Biochemist: The target is the ribosomal processing cysteine protease Prp from the Terrabacteria group, and the binder is a nanobody.
Target sequence: MIKVKLTKNNNYYKRIIITGHANYDDFGKDIVCAAVSSTVITSVNSCLTIDNESISYEDKNGLDIKVLKDDEVTTKIINVMITNLYELEKAYPKNIKIKEENNE
Starting nanobody sequence: EVQLVESGGGLVQAGGSLRLFCAASGFTVSDYDMAWLRQAPGKRREWVALIDYDGNTKYADSVKDRFTISRDNAKNTVSLQMNSLKPEDTAIYFCARVFLDAVPLWGQGTQVTVSS

Here is the predicted structure of the unmutated complex.
Amino acid sequence: MIKVKLTKNNNYYKRIIITGHANYDDFGKDIVCAAVSSTVITSVNSCLTIDNESISYEDKNGLDIKVLKDDEVTTKIINVMITNLYELEKAYPKNIKIKEENNE
Amino acid sequence: EVQLVESGGGLVQAGGSLRLFCAASGFTVSDYDMAWLRQAPGKRREWVALIDYDGNTKYADSVKDRFTISRDNAKNTVSLQMNSLKPEDTAIYFCARVFLDAVPLWGQGTQVTVSS
Repeated sequence: MIKVKLTKNNNYYKRIIITGHANYDDFGKDIVCAAVSSTVITSVNSCLTIDNESISYEDKNGLDIKVLKDDEVTTKIINVMITNLYELEKAYPKNIKIKEENNE
Repeated sequence: EVQLVESGGGLVQAGGSLRLFCAASGFTVSDYDMAWLRQAPGKRREWVALIDYDGNTKYADSVKDRFTISRDNAKNTVSLQMNSLKPEDTAIYFCARVFLDAVPLWGQGTQVTVSS
């Protein structure tokens, strides 16, 4: 199962942690893993290409994204990423689980 | 500098065995999903074996029960034990660092040739 942990502060996502594996199909054929990685890699690269200080990430044992700025462009890219992850969870509920925490 | 270096390839007779090694530098292999892939001339690249960061292993049907992926965290290496080799196993074998079926990092590859 891919586990997504979202941390929100004052209506802004501040941290996205992705761990685990979908176990939907064999490696190289796992469309759920491929969909998640494509969504997240594209969003991370988009943020960093526009502003290399907008986010940081660590990729040990999965992926840990810290959102460092709350400007309009960064917020929109991150919100679209999270919307797409929720759509994937709805399509593959046995393989993806999203948990949201509010650290107000 | 982050890199992967494969070794252990060569020429072997059908039915023989060969062990491939992948040395990682600049990162710790146990923190990542690691895989072996191969590409035969004129064919598309295919997955062979994967070990995830939790230590779970997966294999392509074509190599199941003949190949074994493992890692040595003390030496920071991943290896592929290949037994009962067949001419169709002839390919360039690549070590890869994987993120959810994406491949952000590749090695240079090592040639394996199985003669009949």
Both the complexes and the verdicts on binding are computed, none of it measured; residues are numbered straight along each chain. The first variant carries Pro104Leu, in the binder's CDR3. What does the proline do, and what happens when it becomes leucine?

Structural biologist: Pro104 has no lasting contact with the target. With leucine there, computed binding goes up sharply, so the mutation is carried forward into a new baseline. Leu104 now rests against target Asp59, and elsewhere binder Asp31 gains a salt bridge with target Lys60. The likely reason is that leucine puts a side chain to use where proline had none engaged.

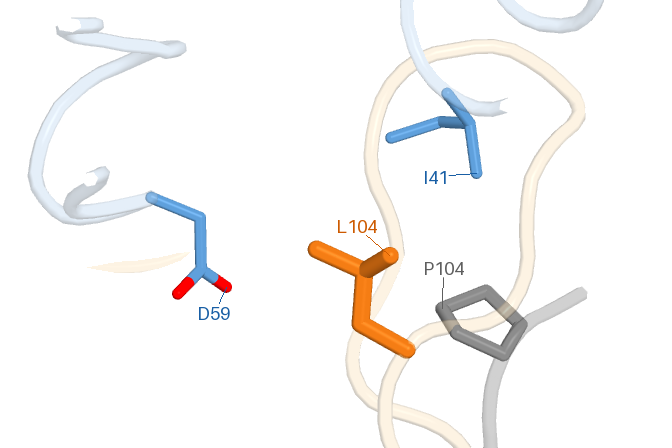
Pro104Leu, with the old side chain in gray, the new one in orange, and target residues Ile41 and Asp59 in blue. The close-ups each come from a single predicted structure, whose polar contacts are dashed; some don't hold up in repeat predictions, and the text doesn't count them.

Biochemist: Next come Asp31Gly in CDR1 and Leu100Phe in CDR3, together. What do the old residues touch?

Structural biologist: Asp31 lies against target Lys60, forms a salt bridge with it, and shares a backbone-to-backbone hydrogen bond with target Asn61. Leu100 sits among target Ile2, His21, Cys33, Val36 and Ser37. The pair is predicted to bind about as well as the baseline, which stays as it was. Gly31 keeps only the backbone bond, while Phe100 leaves His21 and reaches Ile18 and Gly20. Perhaps the lost charge pairing is offset by the larger ring's contacts, but the two effects can't be separated here.

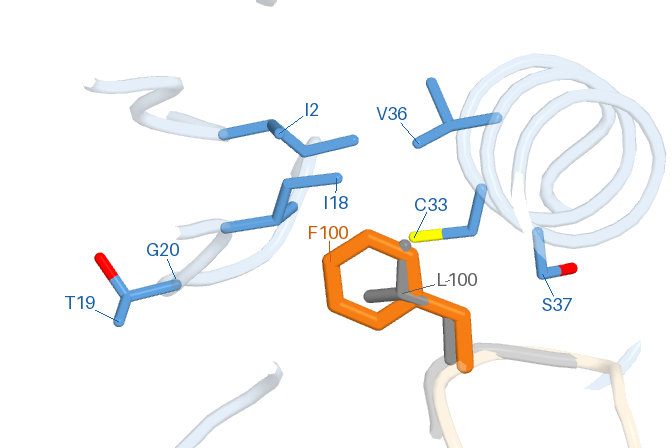
Leu100Phe beside target residues Ile2, Ile18, Thr19, Gly20, Cys33, Val36 and Ser37.

Biochemist: Phe99, also in CDR3, touches target Ile18, Ser37, Val40, Ile41 and Leu63. What does Phe99Asn do?

Structural biologist: This variant is predicted to bind much more weakly, and the baseline is kept. Asn99 has no reliably modelled position, so no replacement contacts can be named. A plausible reason is that a small polar side chain is a poor substitute for an aromatic ring among mostly greasy residues.

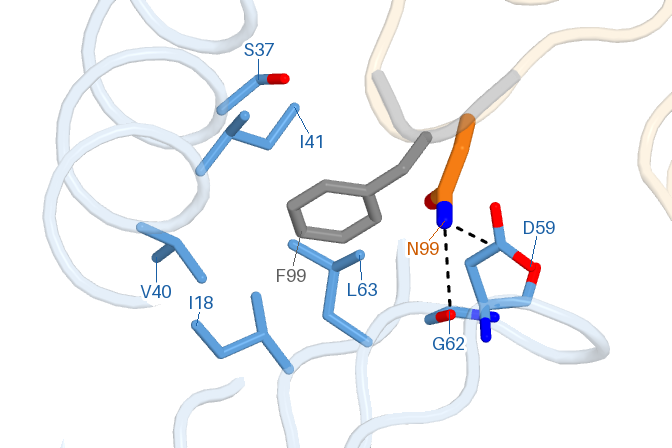
Phe99Asn near target residues Ile18, Ser37, Val40, Ile41, Asp59, Gly62 and Leu63.

Biochemist: What about a gentler change at that position, Phe99Tyr, combined with Tyr32Asn in CDR1? Tyr32 lies against target Asp59 and Lys60.

Structural biologist: Computed binding drops steeply, and neither mutation is kept. Asn32 only grazes Asp59. Tyr99 still meets Ser37, Ile41 and Leu63 but leaves Ile18 and Val40. Binder Asp31 also loses its salt bridge with target Lys60. The shrunken side chain at 32 and the added hydroxyl at 99 may both cost something, but this variant can't divide the blame.

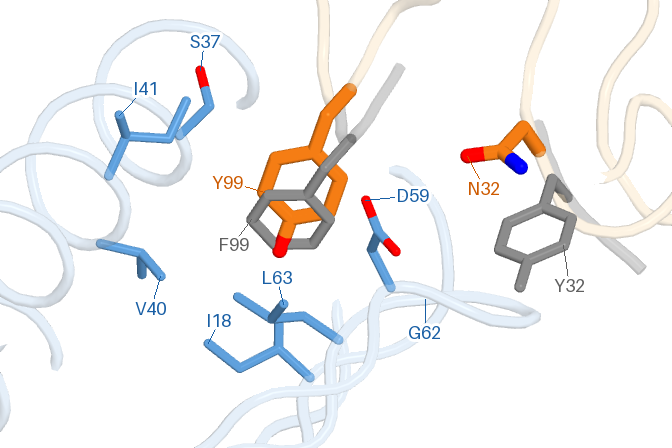
Tyr32Asn and Phe99Tyr, with target residues Ile18, Ser37, Val40, Ile41, Asp59, Gly62 and Leu63.

Biochemist: Arg97 in CDR3 forms a salt bridge with target Asp59. Suppose it becomes valine, Arg97Val.

Structural biologist: The variant is computed to be strongly unfavorable, so arginine stays. Val97 makes only marginal contact with Asp59. The probable cause is simple: valine has no charge with which to answer the target's aspartate.

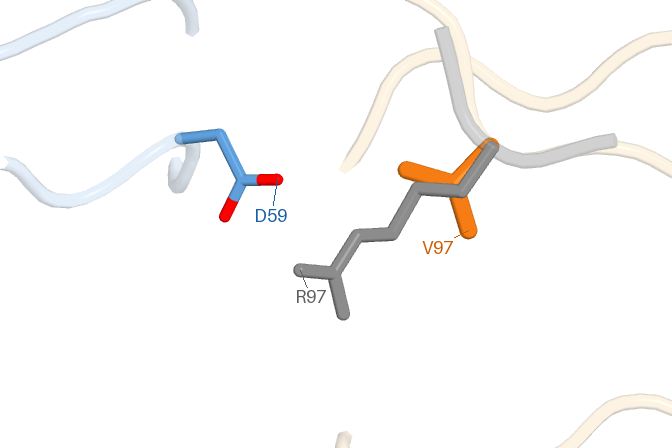
Arg97Val facing target residue Asp59.

Biochemist: Now Thr28Asp in CDR1 with Asp101Tyr in CDR3. Thr28 has no lasting target contact. Asp101 touches target Cys33 and Ala34, and its backbone hydrogen-bonds to Ser37.

Structural biologist: Together they are predicted to bind better, and both join the baseline. Asp28 is as uninvolved as the threonine was. Tyr101 keeps the earlier contacts and adds target Phe27, Gly28 and Asp30, while its side chain hydrogen-bonds to the backbone of Gly28, Lys29 and Asp30. The contacts suggest that tyrosine's ring and hydroxyl are what help, though Thr28Asp was never tested apart from it.

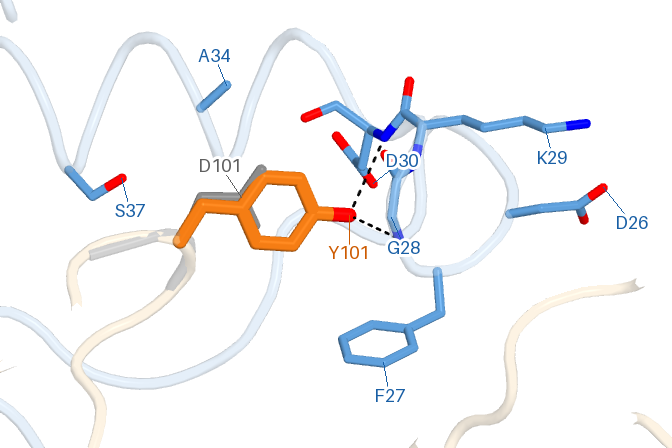
Asp101Tyr with target residues Asp26, Phe27, Gly28, Lys29, Asp30, Ala34 and Ser37.

Biochemist: Phe99Tyr returns, this time with Leu50Met in CDR2. Leu50 rests on target Phe27, and Phe99 has the same five neighbors as before.

Structural biologist: This variant is predicted to bind worse, and the baseline is unchanged. Met50 still rests on Phe27. Tyr99 again gives up Ile18 and Val40, keeping Ser37, Ile41 and Leu63 and adding Gly62. Binder Lys58 also loses its hydrogen bond to target Asn23. Tyrosine's polar hydroxyl may suit this greasy site poorly, but Leu50Met remains a possible contributor.

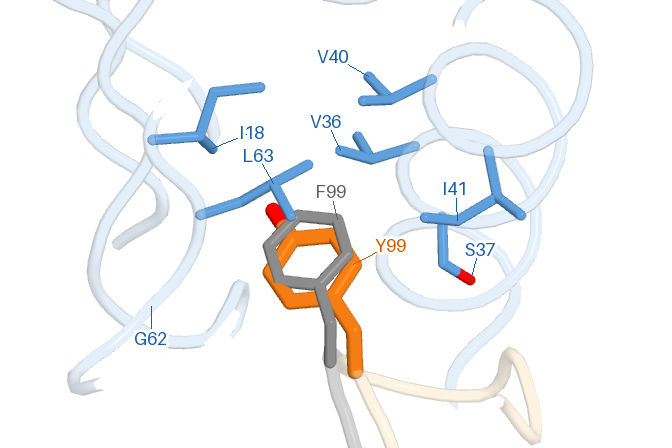
Phe99Tyr with target residues Ile18, Val36, Ser37, Val40, Ile41, Gly62 and Leu63.

Biochemist: Would a bigger aromatic do at 101? Take Tyr101Trp, remembering that Tyr101 touches target Phe27, Gly28, Asp30, Cys33 and Ala34 and hydrogen-bonds to the 28–30 backbone.

Structural biologist: Computed binding falls a long way, so tyrosine remains. Trp101 touches Gly28, Lys29, Asp30 and Ala34, and its backbone still hydrogen-bonds to Ser37, but contact with Phe27 and Cys33 is gone, as are the side chain's hydrogen bonds. A likely reason is that tryptophan is bulkier and lacks tyrosine's hydroxyl.

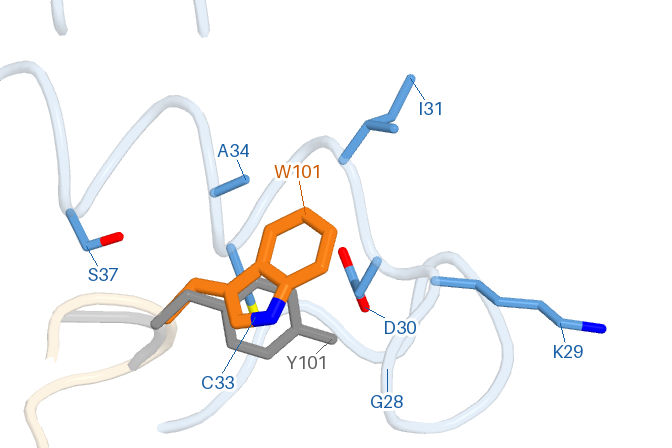
Tyr101Trp with target residues Gly28, Lys29, Asp30, Ile31, Cys33, Ala34 and Ser37.

Biochemist: Phe99Val keeps position 99 greasy but makes it smaller. Phe99 still touches target Ile18, Ser37, Val40, Ile41 and Leu63. Is that enough?

Structural biologist: No: the variant is predicted to bind far more weakly, and phenylalanine is retained. Val99 keeps Leu63 and meets Asp59 and Gly62, but loses the other four. Being hydrophobic seems insufficient here; valine is probably too small to cover the same surface.

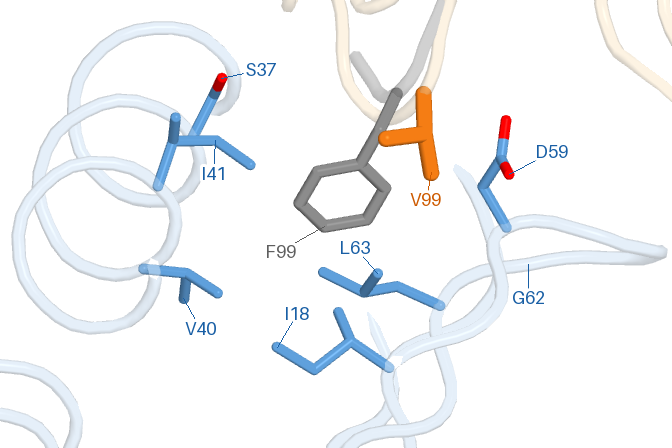
Phe99Val with target residues Ile18, Ser37, Val40, Ile41, Asp59, Gly62 and Leu63.

Biochemist: In CDR2, Lys58 lies against target His21 and Phe27 and hydrogen-bonds to Asn23. How does Lys58Tyr fare?

Structural biologist: Its predicted binding is practically level with the baseline, which stands. Tyr58 keeps His21 and Phe27 but not the bond to Asn23, and binder Asp33 loses a hydrogen bond to His21. An aromatic ring beside Phe27 may make up for the lost polar contacts.

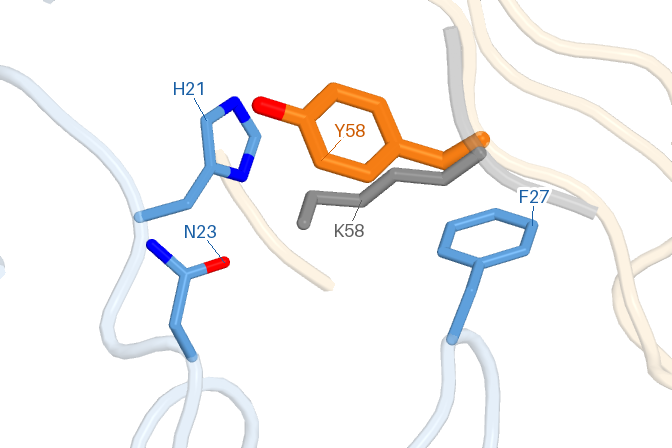
Lys58Tyr with target residues His21, Asn23 and Phe27.

Biochemist: Back to Arg97 and its salt bridge with target Asp59. Arg97His keeps a side chain that can still hydrogen-bond.

Structural biologist: Even so, the mutation is computed to be highly unfavorable and is dropped. His97 does hydrogen-bond to Asp59, but the salt bridge is gone. Histidine is shorter and less reliably charged than arginine, which probably explains much of the loss.

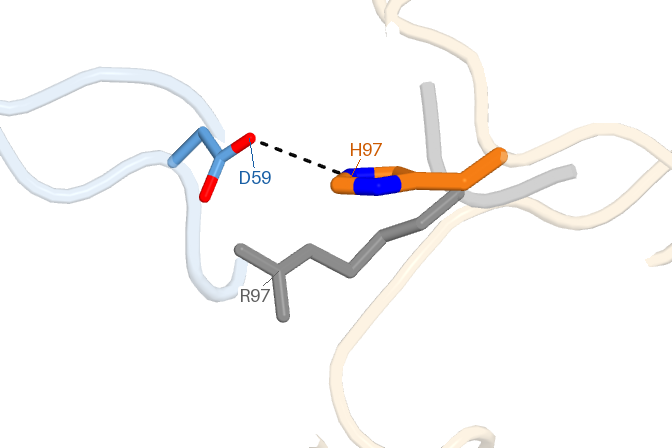
Arg97His facing target residue Asp59.

Biochemist: And Arg97Gln together with Tyr32Asp? Tyr32 now hydrogen-bonds to target Glu58 and lies against Asp59 and Lys60.

Structural biologist: The pair is predicted to bind much worse, leaving the baseline in place. Gln97 hydrogen-bonds to Asp59 without a salt bridge, while Asp32 sits close to that same aspartate. The binder has removed a positive charge and added a negative one beside an acidic patch, a likely source of trouble, although the two shares are unknown.

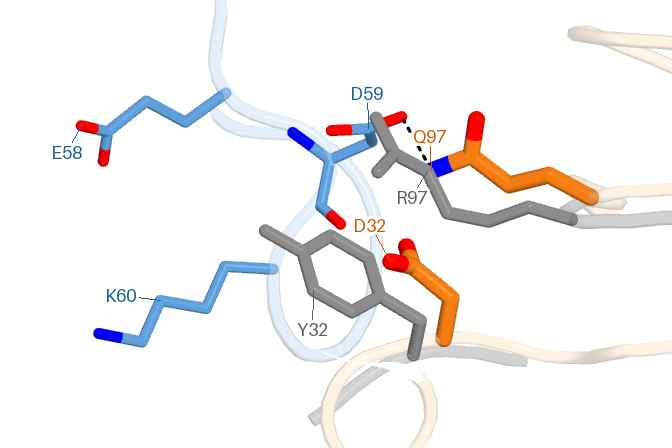
Tyr32Asp and Arg97Gln near target residues Glu58, Asp59 and Lys60.

Biochemist: Asp52, in CDR2, only just reaches target His21. What does Asp52Leu change?

Structural biologist: Computed binding goes down, and aspartate stays. Leu52 actually makes firmer contact with His21, yet binder Asp33 loses its hydrogen bond to that histidine, and Tyr101 loses one to the backbone of Lys29. Leucine's side chain can't hydrogen-bond, so it may be a poor match for this polar spot.

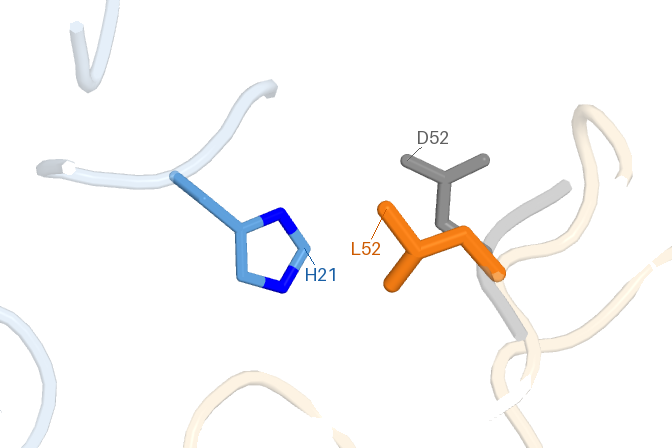
Asp52Leu beside target residue His21.

Biochemist: Phe99Asn appears again, now with Ala102Met, another CDR3 change. Ala102 touches target Ile41, and Phe99's five contacts are unchanged.

Structural biologist: The double variant is predicted to bind far worse, so neither mutation is adopted. Neither new side chain is placed reliably. Phe99Asn alone gave a similarly large loss, again consistent with a polar residue failing in a greasy site, so Ala102Met can't be judged from this result.

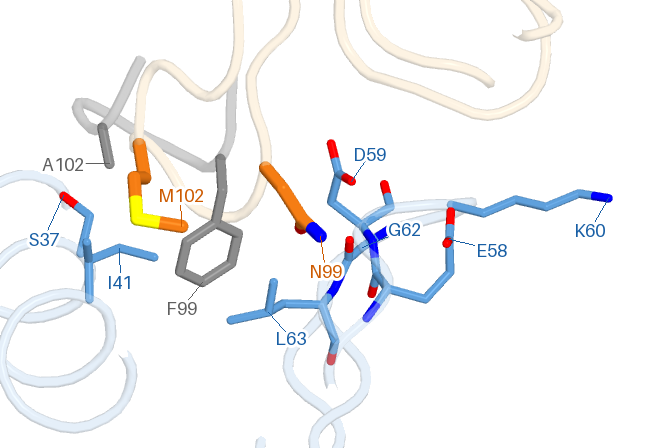
Phe99Asn and Ala102Met, laid onto the earlier design's pose, with target residues Ser37, Ile41, Glu58, Asp59, Lys60, Gly62 and Leu63.

Biochemist: Now a larger aromatic at 99: Phe99Trp, alongside Lys58Tyr. The old residues are the same Phe99, and the same Lys58 with its bond to target Asn23.

Structural biologist: There is no real shift in predicted binding, and the baseline holds. Trp99 keeps all five of phenylalanine's neighbors and adds Gly62. Tyr58 retains only Phe27, losing His21 and the bond to Asn23. Since Lys58Tyr alone was also neutral, tryptophan appears tolerated, plausibly because it is both large and aromatic.

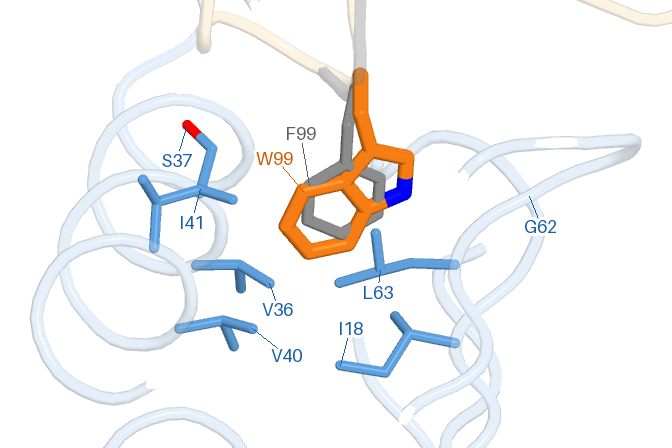
Phe99Trp with target residues Ile18, Val36, Ser37, Val40, Ile41, Gly62 and Leu63.

Biochemist: Consider Tyr32His with Tyr59Ile in CDR2. Tyr32 bonds to target Glu58 and covers Asp59 and Lys60; Tyr59 merely skims Phe27.

Structural biologist: The variant is computed to be neither favorable nor unfavorable, so nothing is carried forward. His32 lets go of Glu58 and Lys60 but hydrogen-bonds to both the side chain and the backbone of Asp59. Ile59 skims Phe27 just as before. Histidine's ability to hydrogen-bond with an acidic neighbor may compensate for the contacts it gives up.

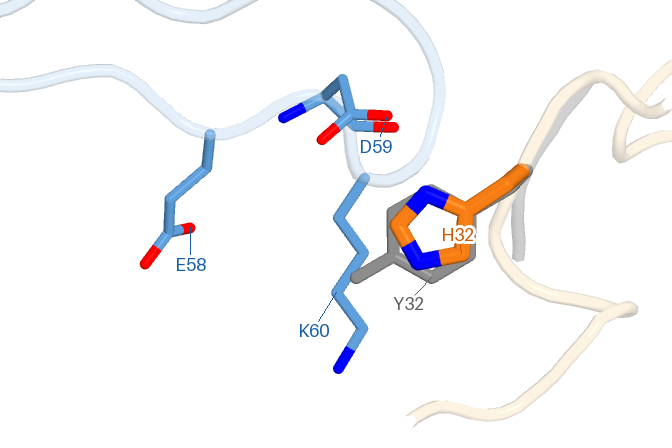
Tyr32His with target residues Glu58, Asp59 and Lys60.

Biochemist: Position 52 again, with Asp52Ser, plus Met34Ile in CDR1. Met34 has no lasting target contact, and Asp52 only just reaches target His21.

Structural biologist: This pair is predicted to bind more tightly, and both mutations enter the baseline. Ser52 hydrogen-bonds to His21, while Ile34 stays clear of the target. A small, uncharged polar side chain seems to suit this spot, but Met34Ile could also contribute in ways the contacts don't reveal.

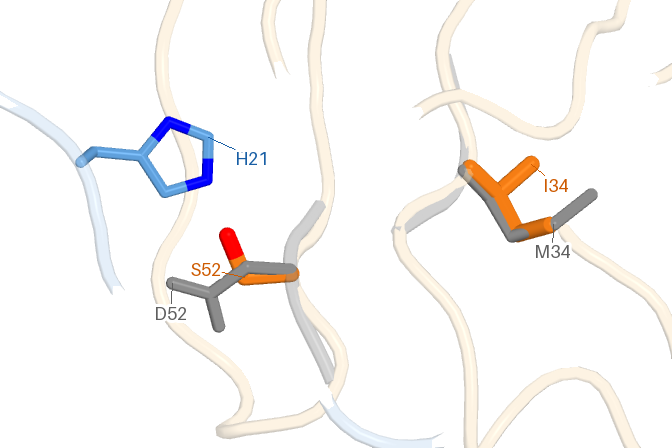
Met34Ile and Asp52Ser, with target residue His21.

Biochemist: Last pairing to consider: Tyr53Phe in CDR2 with Leu100Phe in CDR3. Tyr53 lies against target Asn61, and Leu100 sits among Ile2, His21, Cys33, Val36 and Ser37.

Structural biologist: Predicted binding is worse, and the baseline stays. Phe53 still lies against Asn61. Phe100 again trades His21 for Ile18 and Gly20, and binder Asp33 loses its hydrogen bond to His21. That lost bond may matter, but the contacts don't show which mutation is responsible.

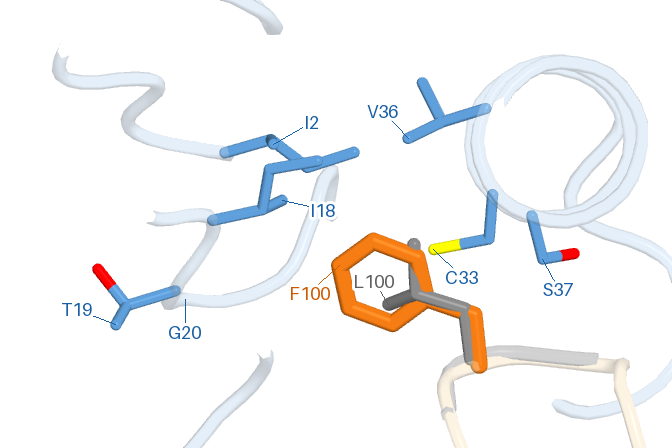
Leu100Phe with target residues Ile2, Ile18, Thr19, Gly20, Cys33, Val36 and Ser37.

Biochemist: So which design comes out on top, and what does it carry?

Structural biologist: It is the Met34Ile and Asp52Ser variant, which also holds Pro104Leu, Thr28Asp and Asp101Tyr. It is predicted to bind far better than the starting nanobody.
Final nanobody sequence: EVQLVESGGGLVQAGGSLRLFCAASGFDVSDYDIAWLRQAPGKRREWVALISYDGNTKYADSVKDRFTISRDNAKNTVSLQMNSLKPEDTAIYFCARVFLYAVLLWGQGTQVTVSS

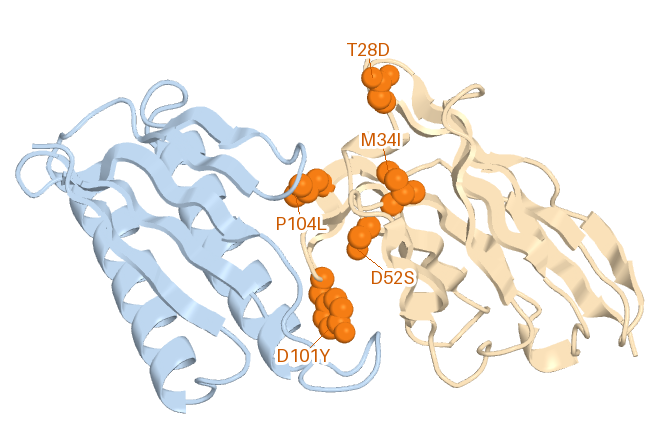
The whole final complex, with the target in pale blue, the binder in pale orange, and the side chains that differ from the start as orange spheres.

Biochemist: What, then, does this target want from a binder?

Structural biologist: The predictions favor a CDR3 that does most of the work. Position 99 needs a large, hydrophobic aromatic to cover target Ile18, Ser37, Val40, Ile41 and Leu63. Phenylalanine serves, and tryptophan looks tolerated; asparagine and valine are costly, and tyrosine is doubtful, having been tried only in company. Position 97 calls for arginine opposite target Asp59, since valine and histidine each lose heavily and glutamine did so alongside another change.

At 101, tyrosine is favored for reaching Phe27 and the 28–30 backbone, and tryptophan is a poor replacement. Leucine at 104 is a clear predicted gain over proline. Leucine at 100 fits its pocket, while phenylalanine there gave a level result in one pair and a worse one in another.

Biochemist: And outside CDR3?

Structural biologist: Position 52 appears to want something small and polar near target His21, with serine promising but never tested alone, and leucine unfavorable. Position 58 is more forgiving, as lysine and tyrosine score alike. At 32, tyrosine or histidine seems workable beside target Asp59; asparagine and aspartate appeared only in losing pairs, so caution is fair. Overall, the predictions advise against adding negative charge near Asp59, or putting small or polar side chains into the greasy site that Phe99 fills.